# Minibinder substitutions against a cyclic nucleotide-binding domain protein

The target was a cyclic nucleotide-binding domain-containing protein from a Candidatus Rokubacteria bacterium.

Target sequence: MPERAHPSRVDLRRGSAPVATPVDLLAFLREVRLFTAFAEADLVALAQRLRERTLKKNQVLFREGDPGDEMFLIRRGTVLVSKIVKARVEQLLNRQGPGEFFGEMSLLDGSPRSATIQAETEVTLLTLDHVSLNQLVETSPHAAAVFFYAMVHVFIERLRGSDLRLTEATRWGLEATGLDVEPR

Starting binder: SEAEEILRRLRRAPSSEEFFSIAIDGLEDLFRDMLRELFEELRSGRISRREFRRRLVELQRRFASIFGEMVRHRERDDREELYRRLERFARSL

This is the structural model for those sequences.
Amino acid sequence: MPERAHPSRVDLRRGSAPVATPVDLLAFLREVRLFTAFAEADLVALAQRLRERTLKKNQVLFREGDPGDEMFLIRRGTVLVSKIVKARVEQLLNRQGPGEFFGEMSLLDGSPRSATIQAETEVTLLTLDHVSLNQLVETSPHAAAVFFYAMVHVFIERLRGSDLRLTEATRWGLEATGLDVEPR
Amino acid sequence: SEAEEILRRLRRAPSSEEFFSIAIDGLEDLFRDMLRELFEELRSGRISRREFRRRLVELQRRFASIFGEMVRHRERDDREELYRRLERFARSL
Repeated sequence: MPERAHPSRVDLRRGSAPVATPVDLLAFLREVRLFTAFAEADLVALAQRLRERTLKKNQVLFREGDPGDEMFLIRRGTVLVSKIVKARVEQLLNRQGPGEFFGEMSLLDGSPRSATIQAETEVTLLTLDHVSLNQLVETSPHAAAVFFYAMVHVFIERLRGSDLRLTEATRWGLEATGLDVEPR
Repeated sequence: SEAEEILRRLRRAPSSEEFFSIAIDGLEDLFRDMLRELFEELRSGRISRREFRRRLVELQRRFASIFGEMVRHRERDDREELYRRLERFARSL
């Protein structure tokens, strides 16, 4: 391989390179925690509805408050998740990398984007939009049902994680200040 | 019904923490049970594939909506408003 390859001529994997085979995509998807409960046929059906998209380093995909109807799964690279807190200052909340996803709430319940997403590196995304999700329901309803069930567990994890952290922080703050005697 | 039982337990919850735990667990169980029943109706031939798809989409929309509201109300810790939304959700089933 080294003798036959010229880095500048062989390294066209970005944007303009041939699309990865379904085998490569399925291998990636099998390793994603969101899809661990999917049977092979369901995973194949889902993979057929995904589209690939690339972001350049520092490119903003969308901003908090934007309308949206797409969910995104990170195949390569890292994104920054931020929100505006005070006086138009953005606060970094999280970094997300391969196998992680975002945008599911806009896809599933139509809510505006809840955060700003910006590429920290070059990023490859797999996208699922409302049209593709409807096509999945029409052509592979078992795969659609498995996907929806997986999404319920995502919501539950967010709720349970928020419950634990928020409750602990609140209790500690009240105890630390002596304001744990309550008006309720 | 299963939904009515959830509502009764929510009314008696002694704390916000217990309230949210009951709501989360109850909605998870309810979604699973309704989804299982929907598949059983398809397998038994009681509904067509077209009707199954329609009900699947509707089930997902309702549950995505109520879970999304729970996420938003959880941050505000607004137990009374969330109870009213859960009550409306349960009555719509």

All structures and binding outcomes here are computational predictions, and none was measured.

## Q60→N and R74→F

In the starting binder, the first parent, Q60 and R74 lay on helix 3. Q60 rested on target F148, while R74 touched target L159 and formed a salt bridge with D163. Computed binding went down sharply. N60 and F74 kept the packing partners, but phenylalanine cannot pair with a carboxylate, so the lost bridge may have contributed.

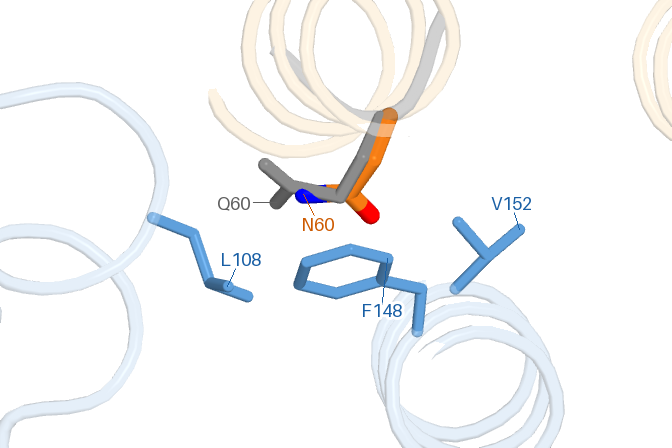
Q60→N near target L108, F148 and V152, with the old side chain gray, the new one orange and target residues blue. Throughout, dashed lines are the polar contacts of just the one model drawn; the text counts only contacts that most of the models share.

## D25→E and R32→K

On binder helix 2, D25 made a salt bridge with target R160, and R32 lay against target Y149. The mutant ranked far lower than the parent. K32 still met Y149, but E25 hardly reached R160. Both substitutions preserved charge, which suggests that side-chain length or shape mattered too.

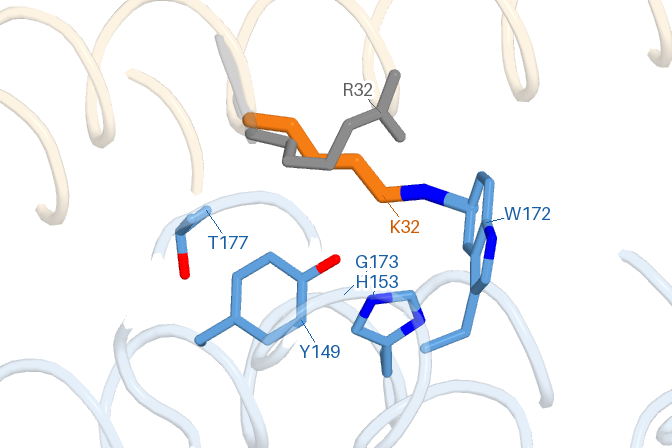
R32→K near target Y149, H153, W172, G173 and T177.

## R32→H and L35→I

Binder R32 and L35, about a helical turn apart, both leaned on target Y149. Replacing them was predicted to be damaging. H32 and I35 still touched that ring, so the contacts left the decline unexplained.

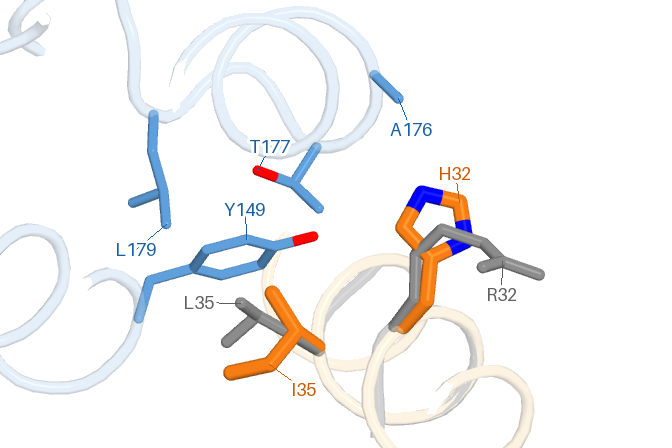
R32→H and L35→I near target Y149, A176, T177 and L179.

## L35→V and F67→Y

Binder L35 touched target Y149, and F67 on helix 3 covered a hydrophobic patch of target V152, F155, I156 and L159. Predicted affinity was lower for this mutant. The binder shifted, V35 had no consistent partner, and Y67 traded V152 and I156 for M105. New hydrogen bonds, from binder E28 to target H153 and binder R49 to the target E138 backbone, apparently did not offset the lost packing.

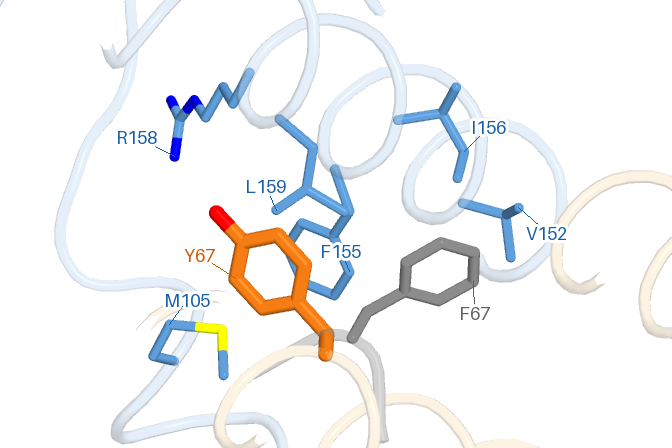
F67→Y near target M105, V152, F155, I156, R158 and L159.

## F67→I and R74→S

Binder F67 spanned the patch from target V152 to L159, and R74 touched L159 and paired with D163. This mutant ranked far below the parent. In a shifted pose, I67 reached only I156 and L159, and S74 merely brushed target L164. The smaller side chains gave up both hydrophobic coverage and a charge pair, and either loss could have been costly.

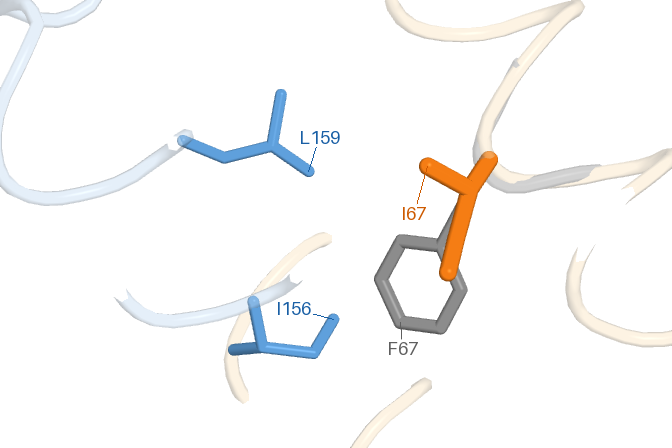
F67→I beside target I156 and L159.

## Q60→E and A64→W

Along binder helix 3, Q60 contacted target F148 and A64 contacted target L108. The substitutions were predicted to be very damaging. E60 stayed on F148, and W64 spread across target M105, L108 and F155, but binder F39, V57 and F67 lost target A145, V137 and V152, respectively. The bulky indole may have disturbed neighboring packing, or the new charge may have been unwelcome beside F148.

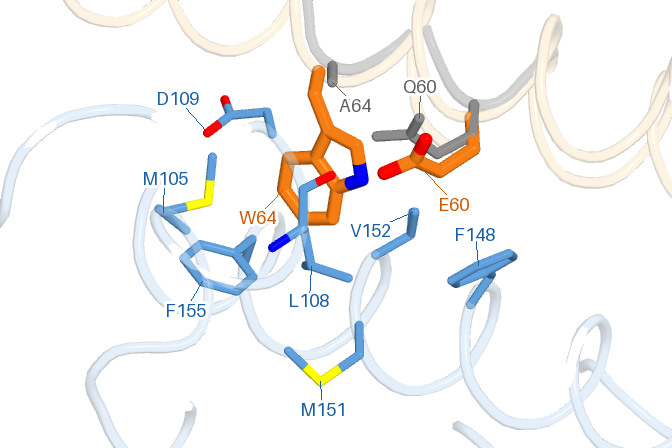
A64→W and Q60→E near target M105, L108, D109, F148, M151, V152 and F155.

## R53→L and R61→F

On binder helix 3, R53 lay against target V137 and E138, whereas R61 had no lasting partner. Computed binding went up, and this mutant became the parent.

The binder settled into a new pose, with L53 on target P141 and H142 and F61 on target L108 and F148. Binder V57 gained target P141, A145 and F148, while binder I24, R32 and F39 left target I156, Y149 and H142, respectively. Nonpolar side chains probably suited this largely hydrophobic surface better than arginines, although neither substitution was tested alone.

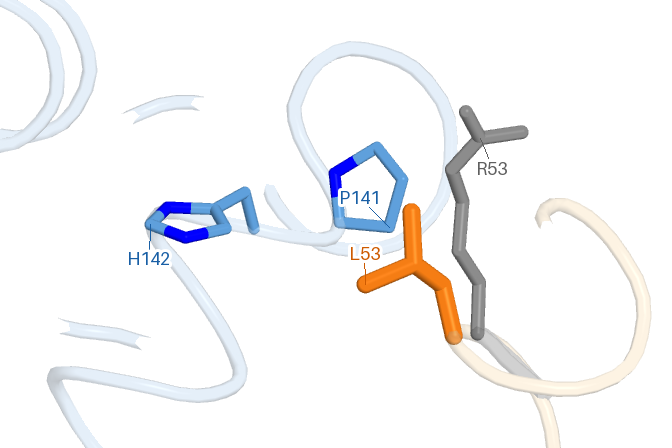
R53→L beside target P141 and H142.

## F31→Y and F61→L

In the new parent, F31 on helix 2 touched target Y149 and V152, and F61 touched target L108 and F148. The pair was predicted to be tolerated, with essentially no change, and the parent was kept. Y31 retained only V152, L61 retained only F148, and binder L35 lost target Y149. Position 61 thus seemed able to manage without an aromatic ring.

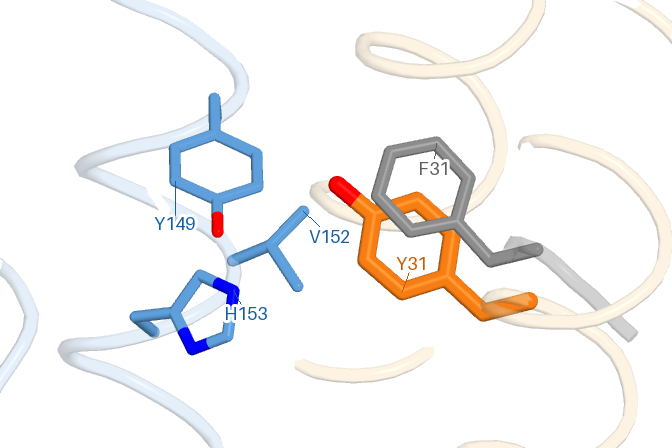
F31→Y near target Y149, V152 and H153.

## V57→Y and F61→Y

Binder V57 nestled among target V137, P141, A144, A145 and F148, a turn away from F61 on target L108 and F148. Predicted affinity was much lower with the tyrosines. The pose moved, leaving Y57 on F148 alone and Y61 against target D109. Tyrosine was probably too large for the valine's niche, though the hydroxyl at 61 may also have interfered.

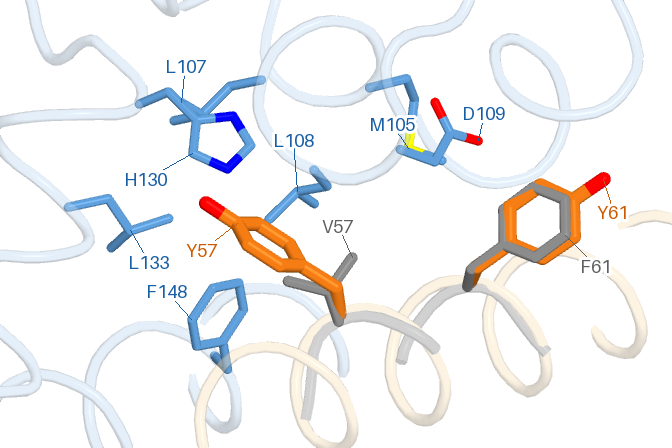
V57→Y and F61→Y near target M105, L107, L108, D109, H130, L133 and F148.

## F39→M and M70→K

The parent's F39 on helix 2 rested on target T177, and M70 on helix 3 rested on target L159. Computed binding went down steeply. The mutant could not be placed reliably on the target, so its contacts were unknown. A charge beside L159 and the loss of the ring at 39 were both plausible causes.

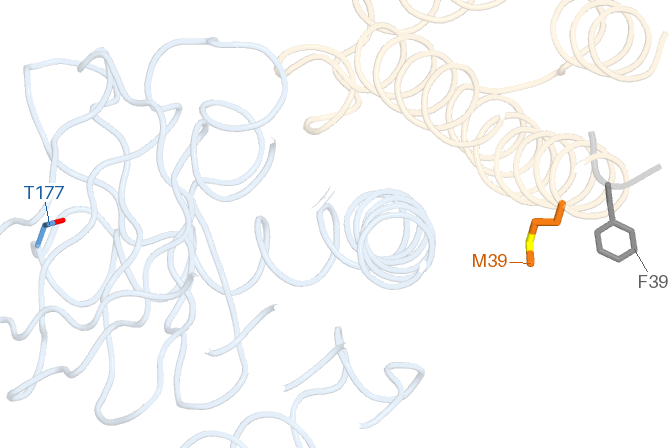
F39→M with target T177, in an uncertain pose.

## R32→K and V71→T

Binder R32 now contacted target W172, and V71, toward the end of helix 3, contacted target F155 and L159. The mutant ranked much lower. K32 found no stable partner, and T71 kept only L159. Lysine lacks arginine's flat guanidinium group, which stacks well on aromatic rings, and threonine brought a hydroxyl to a nonpolar patch; either might explain the drop.

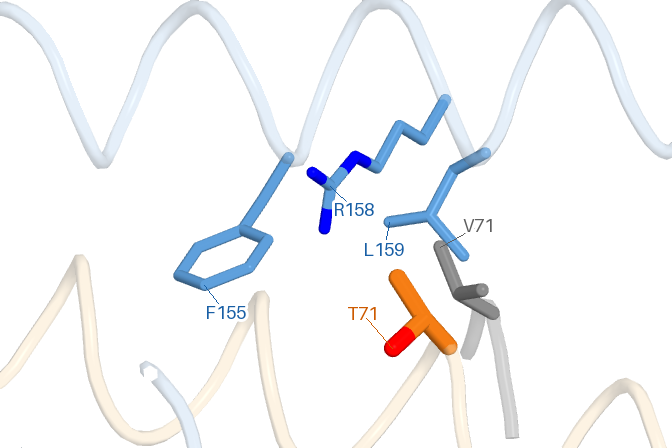
V71→T near target F155, R158 and L159.

## F39→L and Q60→M

Binder F39 touched target T177, while Q60 lay across target A145, F148 and Y149. Predicted affinity was lower than the parent's. L39 no longer held on to the target, M60 lost A145, and binder L35 lost Y149. Leucine may have had too little reach, and methionine offered no advantage large enough to compensate.

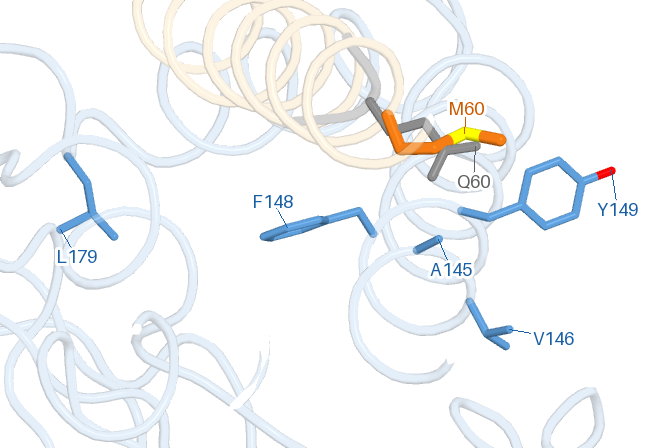
Q60→M near target A145, V146, F148, Y149 and L179.

## F31→Q and F61→M

Binder F31 sat against target Y149 and V152, and F61 against target L108 and F148. Computed binding held roughly level, and the parent stayed. Q31 kept Y149, M61 kept F148, and binder A64 also reached F148. Position 31 evidently accepted a polar residue, and nonpolar contact with F148 again appeared sufficient at 61.

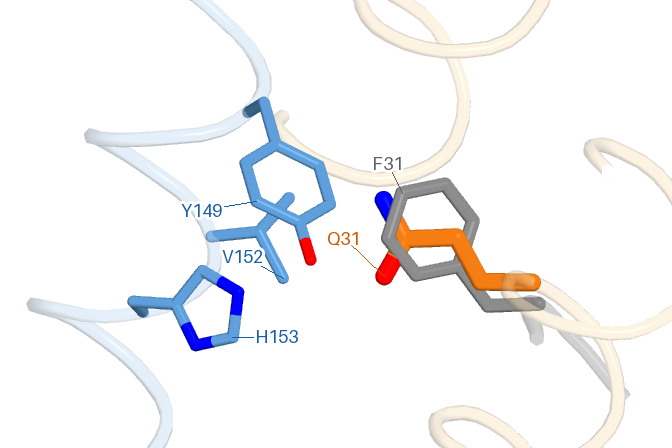
F31→Q near target Y149, V152 and H153.

## F31→H and Q60→N

Binder F31 and Q60 both touched target Y149, with F31 also on V152 and Q60 on A145 and F148. These substitutions were predicted to be advantageous, and the mutant became the parent.

H31 preserved the phenylalanine's contacts. N60 stayed on F148 and Y149 and formed a hydrogen bond to the target A145 backbone, while binder L42 gained target P183. The shorter amide may have been better placed for that bond. Q60→N had earlier been part of a much lower-ranked mutant, but alongside R74→F and before the pose changed.

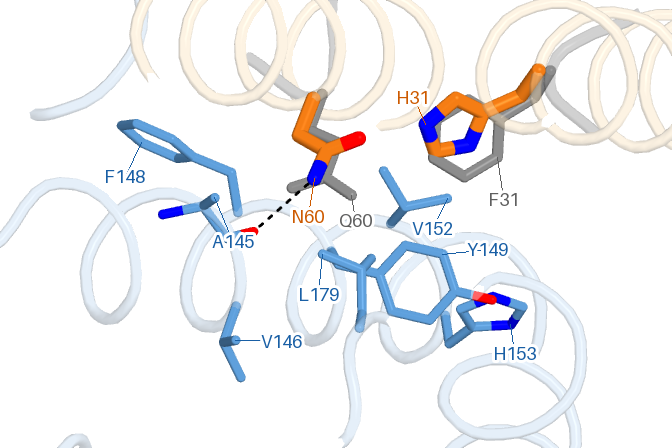
Q60→N and F31→H near target A145, V146, F148, Y149, V152, H153 and L179.

## H31→F and S65→I

The parent's H31 contacted target Y149 and V152, while S65 on helix 3 only grazed target M105 and L108. The mutant ranked about level with the parent and was not carried forward. F31 made the same contacts as histidine, and I65 met target L108 and D109. Binder R72 gained a hydrogen bond to target S111, but binder L35 lost target T177. Restoring phenylalanine at no net cost hinted that N60 drove the preceding gain, though S65→I could have masked a loss.

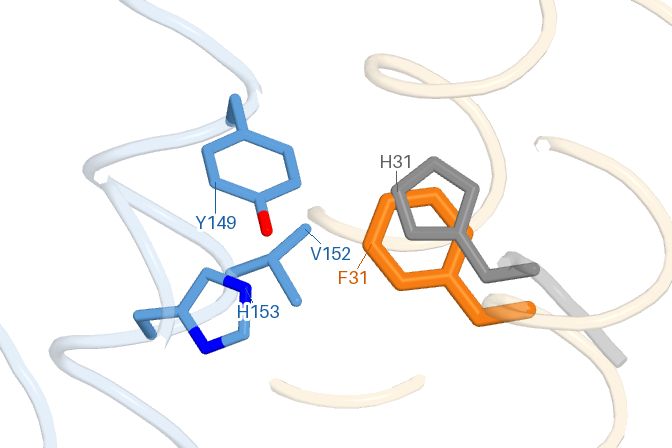
H31→F near target Y149, V152 and H153.

## The resulting design

The best design carried F31→H, R53→L, Q60→N and R61→F. It ranked far higher than the starting binder, and its interface was predicted with confidence.

Final binder: SEAEEILRRLRRAPSSEEFFSIAIDGLEDLHRDMLRELFEELRSGRISRREFLRRLVELNFRFASIFGEMVRHRERDDREELYRRLERFARSL

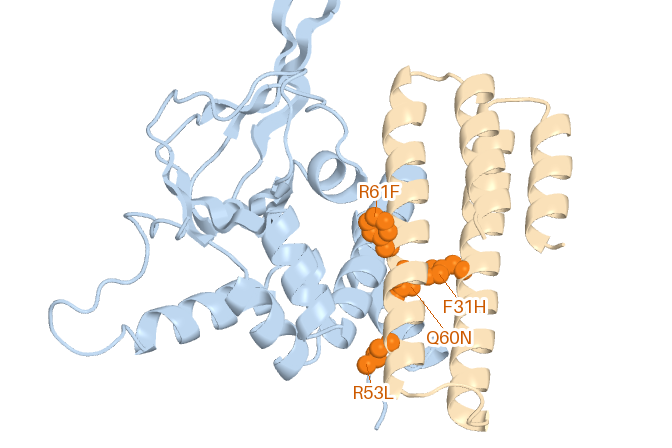
The whole final complex, with the target pale blue, the binder pale orange and side chains that differ from the start as orange spheres.

## What the predictions favored

The predictions favored nonpolar packing by binder helix 3 along the target surface from P141 to L159. That meant leucine at 53 against P141 and H142, a compact valine at 57 near A145, and a hydrophobic residue at 61 on F148, where phenylalanine, leucine and methionine all appeared acceptable. Asparagine at 60 added a backbone hydrogen bond within this patch. Farther along, binder F67, M70 and V71 together covered target V152, F155, I156 and L159.

On helix 2, the favored design kept L35 against target Y149 and T177, and F39 against target T177, G178 and L179. Binder position 31 was permissive, accepting phenylalanine, tyrosine, glutamine or histidine. Salt bridges joined binder D25 and E28 to target R160, binder R49 to target E182, and binder R72 to target D109. Binder R74 ended up hydrogen-bonded to the target L159 backbone, and every mutant that replaced R74 or R32 ranked lower.

The predictions disfavored mutants with bulky aromatics at binder positions 57 or 64, smaller side chains at 35, 39 or 67, added polarity at 67, 70 or 71, or glutamate at 25 or 60. Because substitutions always came in pairs, these cautions applied to combinations, and the cost of any single one remained uncertain.